# Fitting a nanobody to a ribosome hibernation promoting factor

A polar protein surface is already well served by water, so a binder must replace the hydrogen bonds it displaces while finding nonpolar surface to bury. That is the problem at this site on the ribosome hibernation promoting factor from Opitutaceae, where charged and aromatic side chains mingle across helices, strands and loops.

Target sequence: MTPEIAPEVLDQKLIISGIHLDLTDGMKQHVREKVSKLLRHEPHIVRVRVTIEYHQTKSNHGQFTAKGQIEIQGPDVVSGESADDAYAAIDKLVSELDRGLRKRSTNRMSKRDKPRSIDLDAELPKVD

Starting nanobody: QVQLVESGGGLVQAGGSLRLSCAASGFTFRVSETHWYRQAPGKEREWVAAITGRSGYTHYADSVKGRFTISRDNAKNTVYLQMNSLKPEDTAVYYCNVLRPIGPGRFKQYWGQGTQVTVSS

All structures and binding outcomes here are computed, and none comes from an experiment. Each mutant is compared with the parent, the best design so far. Swaps are always in the binder, whose variable loops are CDR1, CDR2 and CDR3. Numbering runs sequentially along each chain and follows no antibody scheme.

## 1. Glu33 to Phe and Phe107 to Leu

Swapping Glu33 to Phe in CDR1 and Phe107 to Leu in CDR3 is predicted to weaken binding. Neither the starting nanobody nor this mutant can be placed reliably on the target, so contacts offer no explanation.

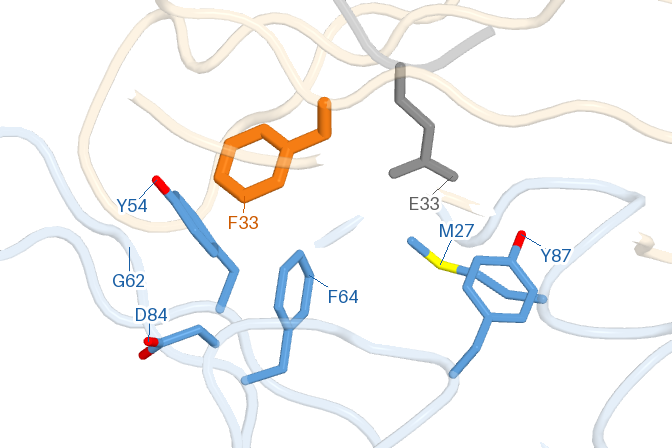
Glu33 to Phe, with the old side chain gray, the new one orange, and target residues including Met27, Phe64 and Tyr87 blue. Each close-up shows one of several predicted models, with close polar atoms joined by dashes; the text goes by what most predictions agree on, which may be fewer bonds.

## 2. Glu33 to Leu

Glu33 to Leu is disfavored by the calculation. Trading this charge for a hydrophobic side chain leaves the binding geometry uncertain, and the starting design remains the parent.

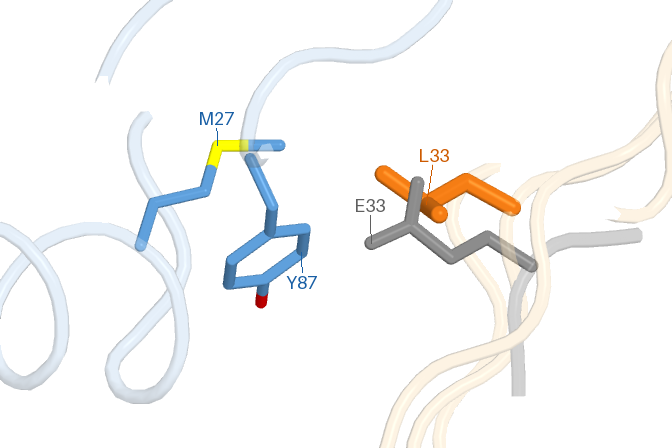
Glu33 to Leu, with target Met27 and Tyr87.

## 3. Arg106 to Trp

In CDR3, Arg106 to Trp is expected to hurt. A flexible cation becomes a bulky ring system, but without a dependable complex for either design, the cause stays open.

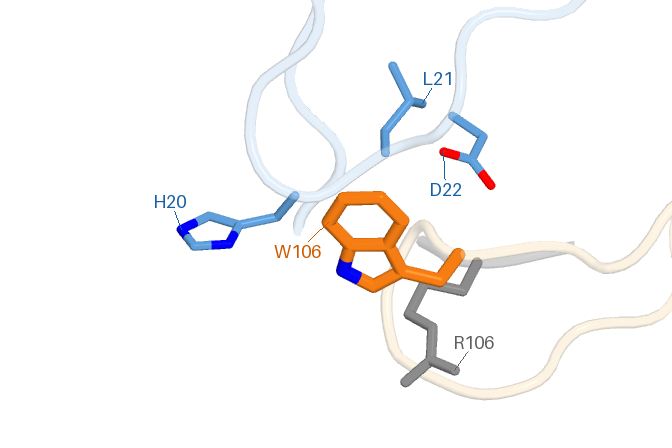
Arg106 to Trp, with target His20, Leu21 and Asp22.

## 4. Pro101 to Arg

With Pro101 to Arg in CDR3, predicted affinity increases. The nanobody now takes a definite position, with Arg101 hydrogen bonding to target strand residues Tyr54 and Gln56. Arginine's long reach may help, as may freeing the backbone from proline's ring. This mutant becomes the parent.

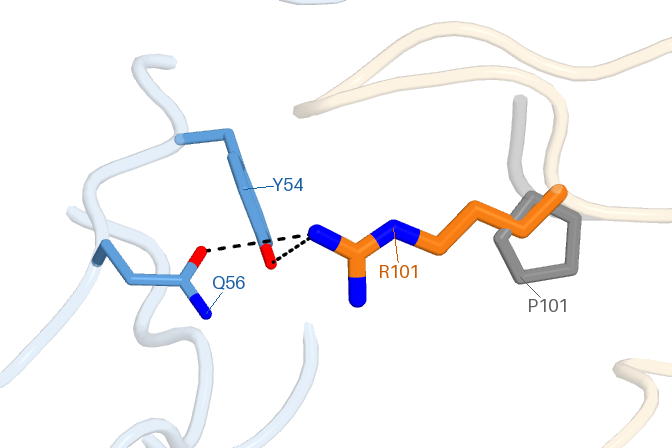
Pro101 to Arg, with target Tyr54 and Gln56.

## 5. His59 to Tyr and Arg106 to Tyr

Combining His59 to Tyr in CDR2 with Arg106 to Tyr is computed to be highly unfavorable. In the parent, His59 hydrogen bonds to target Asp85 and rests against Asp85, Tyr87 and Ala88, while Arg106 only grazes target Asp22. The mutant has no reliable placement, and either swap could be responsible.

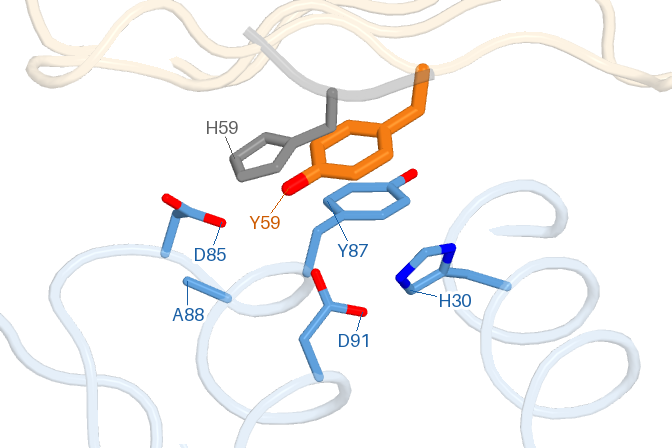
His59 to Tyr, with target residues including Asp85, Tyr87 and Ala88.

## 6. Thr52 to Arg and Gly105 to Val

Predicted affinity decreases sharply with Thr52 to Arg in CDR2 and Gly105 to Val in CDR3. The parent's Thr52 lies against target Asp85, and Gly105 shares a backbone-to-backbone hydrogen bond with target Asp22. The mutant's position is unresolved. Arginine may be too long despite its complementary charge, or valine may forbid a backbone shape that glycine allows.

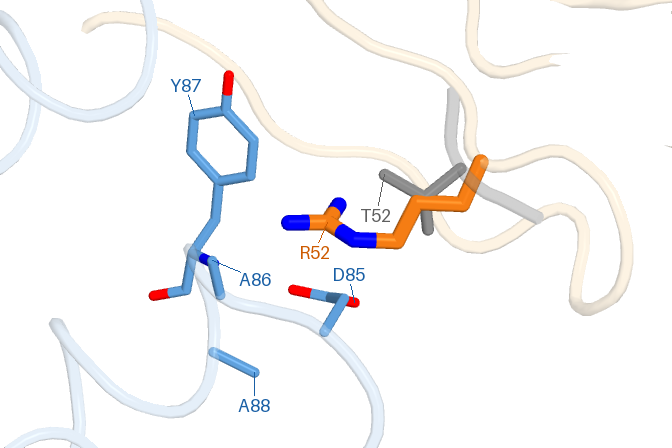
Thr52 to Arg, overlaid on the parent's pose, with target Asp85, Ala86, Tyr87 and Ala88.

## 7. Arg106 to Tyr

On its own, Arg106 to Tyr is predicted to weaken binding greatly. The complex again becomes uncertain, which arginine's light contact with target Asp22 hardly explains, although its positive charge may matter near that acid. This swap alone could account for mutant 5, leaving the effect of His59 to Tyr unknown.

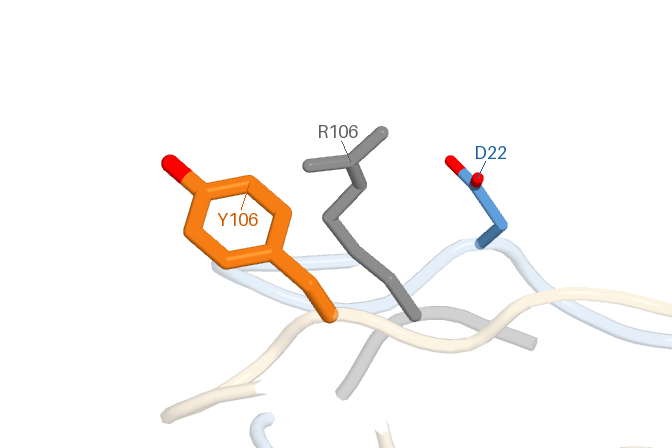
Arg106 to Tyr, with target Asp22.

## 8. Tyr57 to Gly

Tyr57 to Gly in CDR2 is favored by the calculation. The tyrosine leans on target Asp84, whereas glycine makes no lasting contact. A lost contact does not explain a gain, but perhaps the ring hinders hydration of the carboxylate, or glycine lets the loop relax. The swap is carried forward.

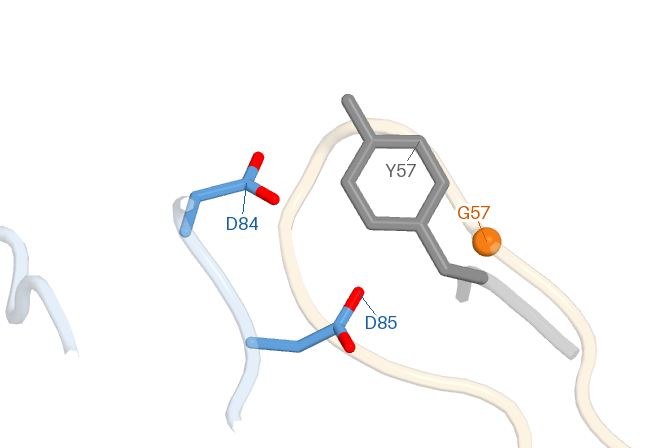
Tyr57 to Gly, with target Asp84 and Asp85.

## 9. Ser55 to Gly

Ser55 to Gly in CDR2 leaves predicted affinity essentially unchanged. Neither residue engages the target steadily. Elsewhere, Arg101 regains a hydrogen bond to target Gln56 and Arg106 forms a salt bridge with target Asp22, without net benefit. The parent keeps Ser55.

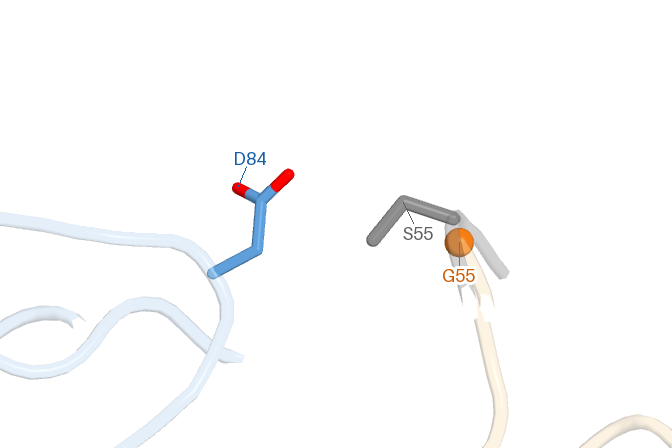
Ser55 to Gly, with target Asp84.

## 10. Phe107 to Ile

Phe107 to Ile is expected to hurt badly. Phenylalanine merely brushes target Leu21, yet with isoleucine the nanobody loses its defined position. A flat ring may support the shape of CDR3 better than a branched aliphatic chain does.

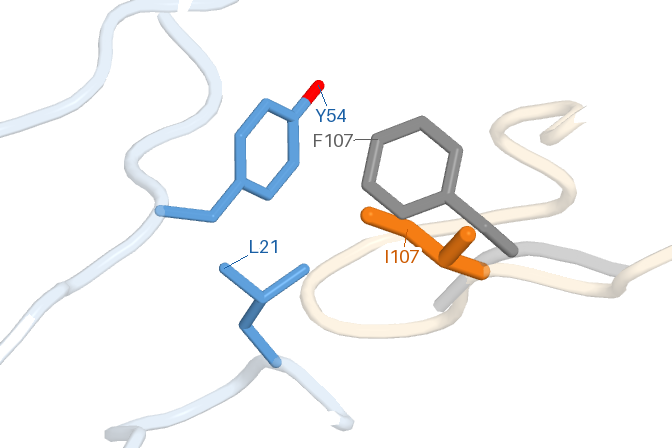
Phe107 to Ile, with target Leu21 and Tyr54.

## 11. Ala50 to Glu and Arg101 to Tyr

The calculation strongly disfavors Ala50 to Glu in CDR2 together with Arg101 to Tyr. In the parent, Ala50 sits against target Tyr87, and Arg101 now only skims target Tyr54 and Gln56. No trustworthy complex emerges for the mutant. Crowding a carboxylate against Tyr87 could be costly, but the effects of the swaps cannot be separated.

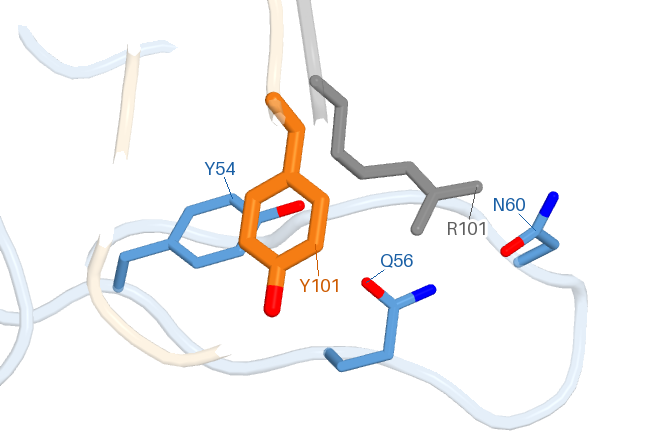
Arg101 to Tyr, overlaid on the parent's pose, with target Tyr54, Gln56 and Asn60.

## 12. Phe107 to His and Gln109 to Glu

Together, Phe107 to His and Gln109 to Glu in CDR3 are predicted to strengthen binding. His107 settles against target Asp22, replacing phenylalanine's faint contact with Leu21, while position 109 gives up a marginal contact with target Thr24. Thr52 also gains packing against target Tyr87, and Gly105 a backbone-to-backbone hydrogen bond with target His20.

Histidine keeps a flat ring and adds polarity, which plausibly suits an aspartate neighbor, though neither swap can be credited alone. Both enter the parent.

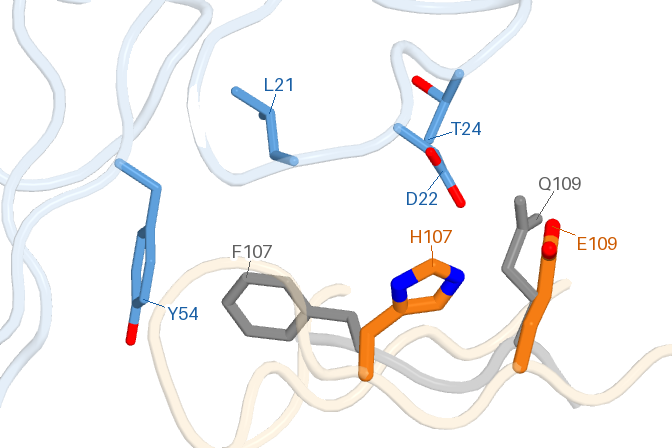
Phe107 to His and Gln109 to Glu, with target Leu21, Asp22, Thr24 and Tyr54.

## 13. Glu33 to Tyr and His35 to Gln

The CDR1 pair Glu33 to Tyr and His35 to Gln is computed to be unfavorable. Binder Glu33 scarcely reaches target Met27 and Tyr87, whereas tyrosine contacts target Phe64, Asp85 and Tyr87 and hydrogen bonds to the Ala86 backbone. Gln35 keeps histidine's hydrogen bond to Tyr87 but loses its packing.

Arg54 also loses its hydrogen bond to target His61, His59 its packing against target Asp85, and Arg101 its packing against target Tyr54. The new contacts seem to come at the expense of established ones.

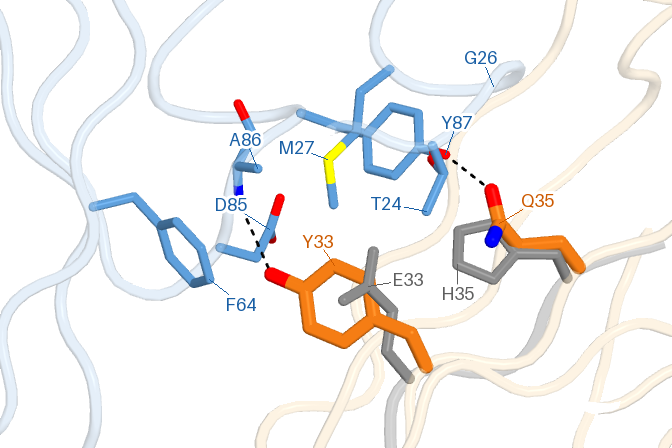
Glu33 to Tyr and His35 to Gln, with target residues including Phe64, Asp85, Ala86 and Tyr87.

## 14. Arg101 to Gly and Gly103 to Pro

With Arg101 to Gly and Gly103 to Pro in CDR3, predicted affinity decreases. Removing the arginine gives up packing against target Leu21, Tyr54 and Phe64. Pro103 covers Leu21 and Tyr54, which Gly103 does not, while binder Ile102 reaches Tyr54 and Pro104 reaches Phe64.

However, Thr52 leaves target Tyr87, and the hydrogen bonds from Arg54 to target His61 and from Gly105 to target His20 disappear. Covering the same patch with a rearranged loop apparently does not compensate.

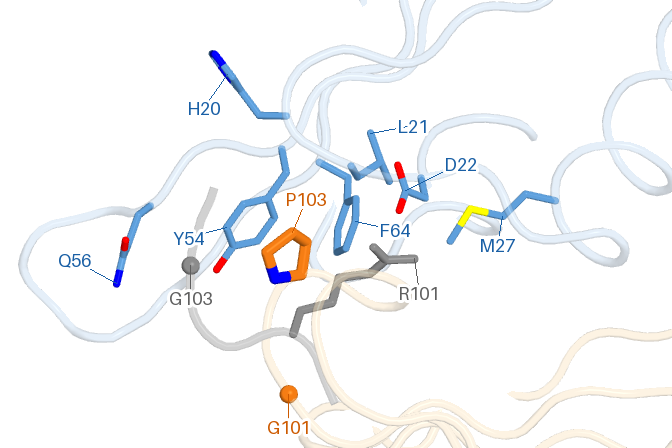
Arg101 to Gly and Gly103 to Pro, with target residues including Leu21, Tyr54 and Phe64.

## 15. Arg54 to Asn and His59 to Trp

In CDR2, Arg54 to Asn with His59 to Trp is expected to hurt severely. Both parent residues combine packing with hydrogen bonding, Arg54 at target His61 and His59 at target Asp85. The mutant cannot be positioned with confidence. Asparagine may be too short, tryptophan too large, or both.

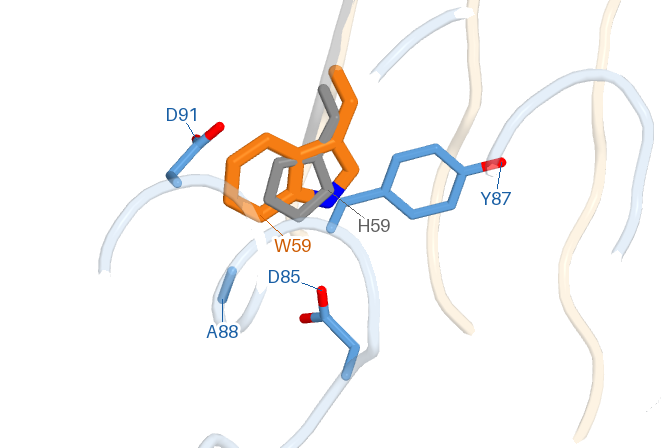
His59 to Trp, with target Asp85, Tyr87, Ala88 and Asp91.

## 16. Arg54 to Ala and Arg101 to Tyr

Arg54 to Ala plus Arg101 to Tyr is predicted to weaken binding substantially. Like arginine, Tyr101 lies against target Leu21, Tyr54 and Phe64, but Ala54 loses hold of target His61. This suggests that position 54 matters, although Tyr101 also removes a charge and appears in the strongly disfavored mutant 11.

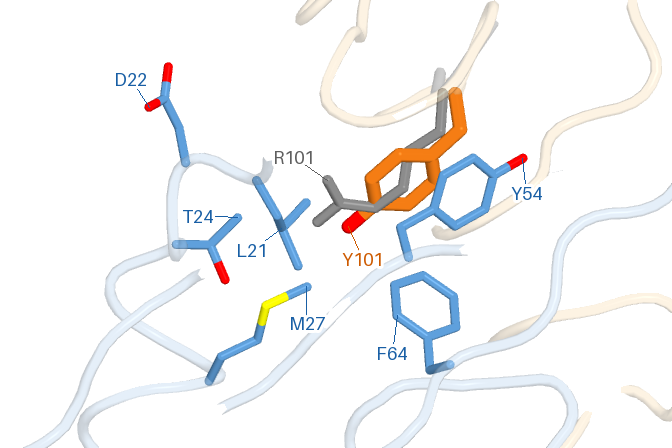
Arg101 to Tyr, with target residues including Leu21, Tyr54 and Phe64.

## 17. Arg100 to Leu

Arg100 to Leu in CDR3 is heavily disfavored by the calculation. Neither side chain has a persistent target contact, yet the hydrogen bonds from Arg54 to target His61 and from Gly105 to target His20 vanish. The effect is presumably indirect, through loop shape or overall charge.

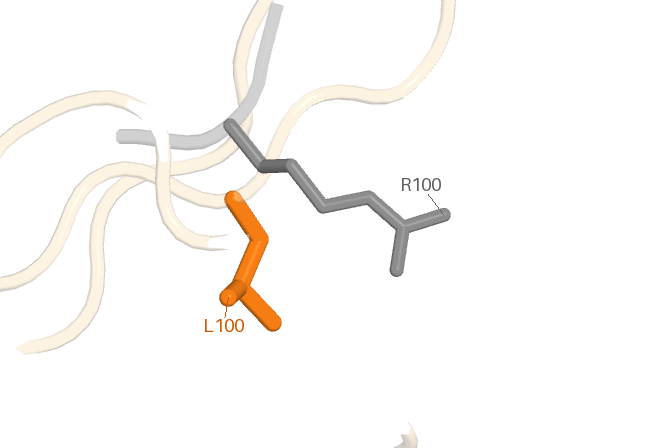
Arg100 to Leu, with no target residue near enough to draw.

## 18. Ser32 to Ala and Thr52 to Ile

Ser32 to Ala in CDR1 with Thr52 to Ile is computed to be favorable. Position 32 has no steady target contact either way. Ile52 still presses on target Asp85 but lacks threonine's hydrogen bond to it and its contact with target Tyr87. Gly105 shifts its backbone hydrogen bond from target His20 to Asp22, and Arg101 stops packing against target Tyr54. These changes do not clearly explain the gain or assign it to either swap. Both are kept.

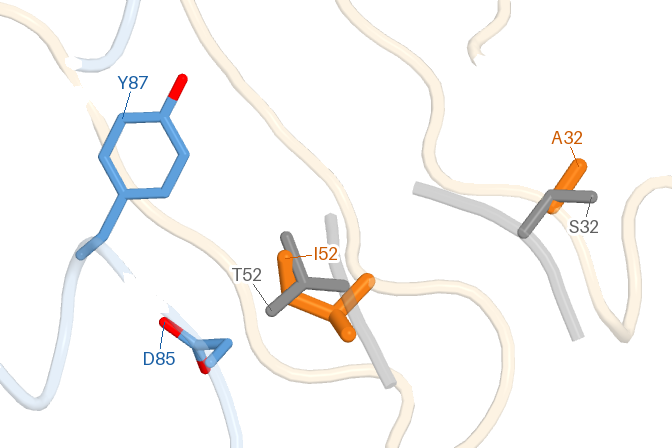
Thr52 to Ile and Ser32 to Ala, with target Asp85 and Tyr87.

## What this target asks of a binder

Mutant 18 is the best design overall, with a confidently modelled interface and much stronger predicted binding than the start. It carries Ser32 to Ala, Thr52 to Ile, Tyr57 to Gly, Pro101 to Arg, Phe107 to His and Gln109 to Glu.

Final nanobody: QVQLVESGGGLVQAGGSLRLSCAASGFTFRVAETHWYRQAPGKEREWVAAIIGRSGGTHYADSVKGRFTISRDNAKNTVYLQMNSLKPEDTAVYYCNVLRRIGPGRHKEYWGQGTQVTVSS

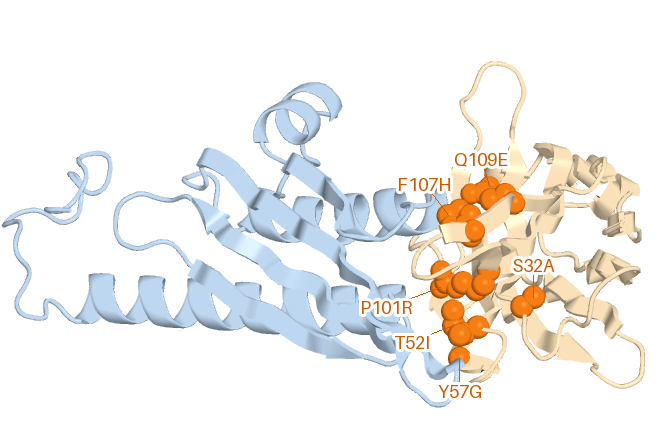
The whole final complex, with the target pale blue, the binder pale orange, and side chains that differ from the start as orange spheres.

Around target Asp85 and Tyr87, the predictions favor side chains of modest size: hydrogen-bonding histidines at binder positions 35 and 59, alanine at 50 and isoleucine at 52, with glycine preferred to tyrosine at 57. The longer Arg54 reaches target His61. At target Asp22, they favor backbone hydrogen bonds from Gly105 and His107, along with a flat, polar ring at 107. Nearby, Leu99 rests on target Thr24.

The binder's framework also contributes, though no swap tests it. Tyr37 and Trp47 supply aromatic packing along target Asp25, Gly26 and Gln29, while Arg45 and Asp62 form salt bridges with target Asp25 and Lys37, respectively.

The predictions also favor arginine at binder positions 100, 101 and 106, even though none is among the main final contacts. They argue against aromatics at 106, branched aliphatic chains at 107 and leucine at 33 or 100. Less certainly, since the evidence comes from paired swaps, they discourage aromatics at 33, charge at 50 or 52, shorter side chains at 54, larger rings at 59 and valine at 105.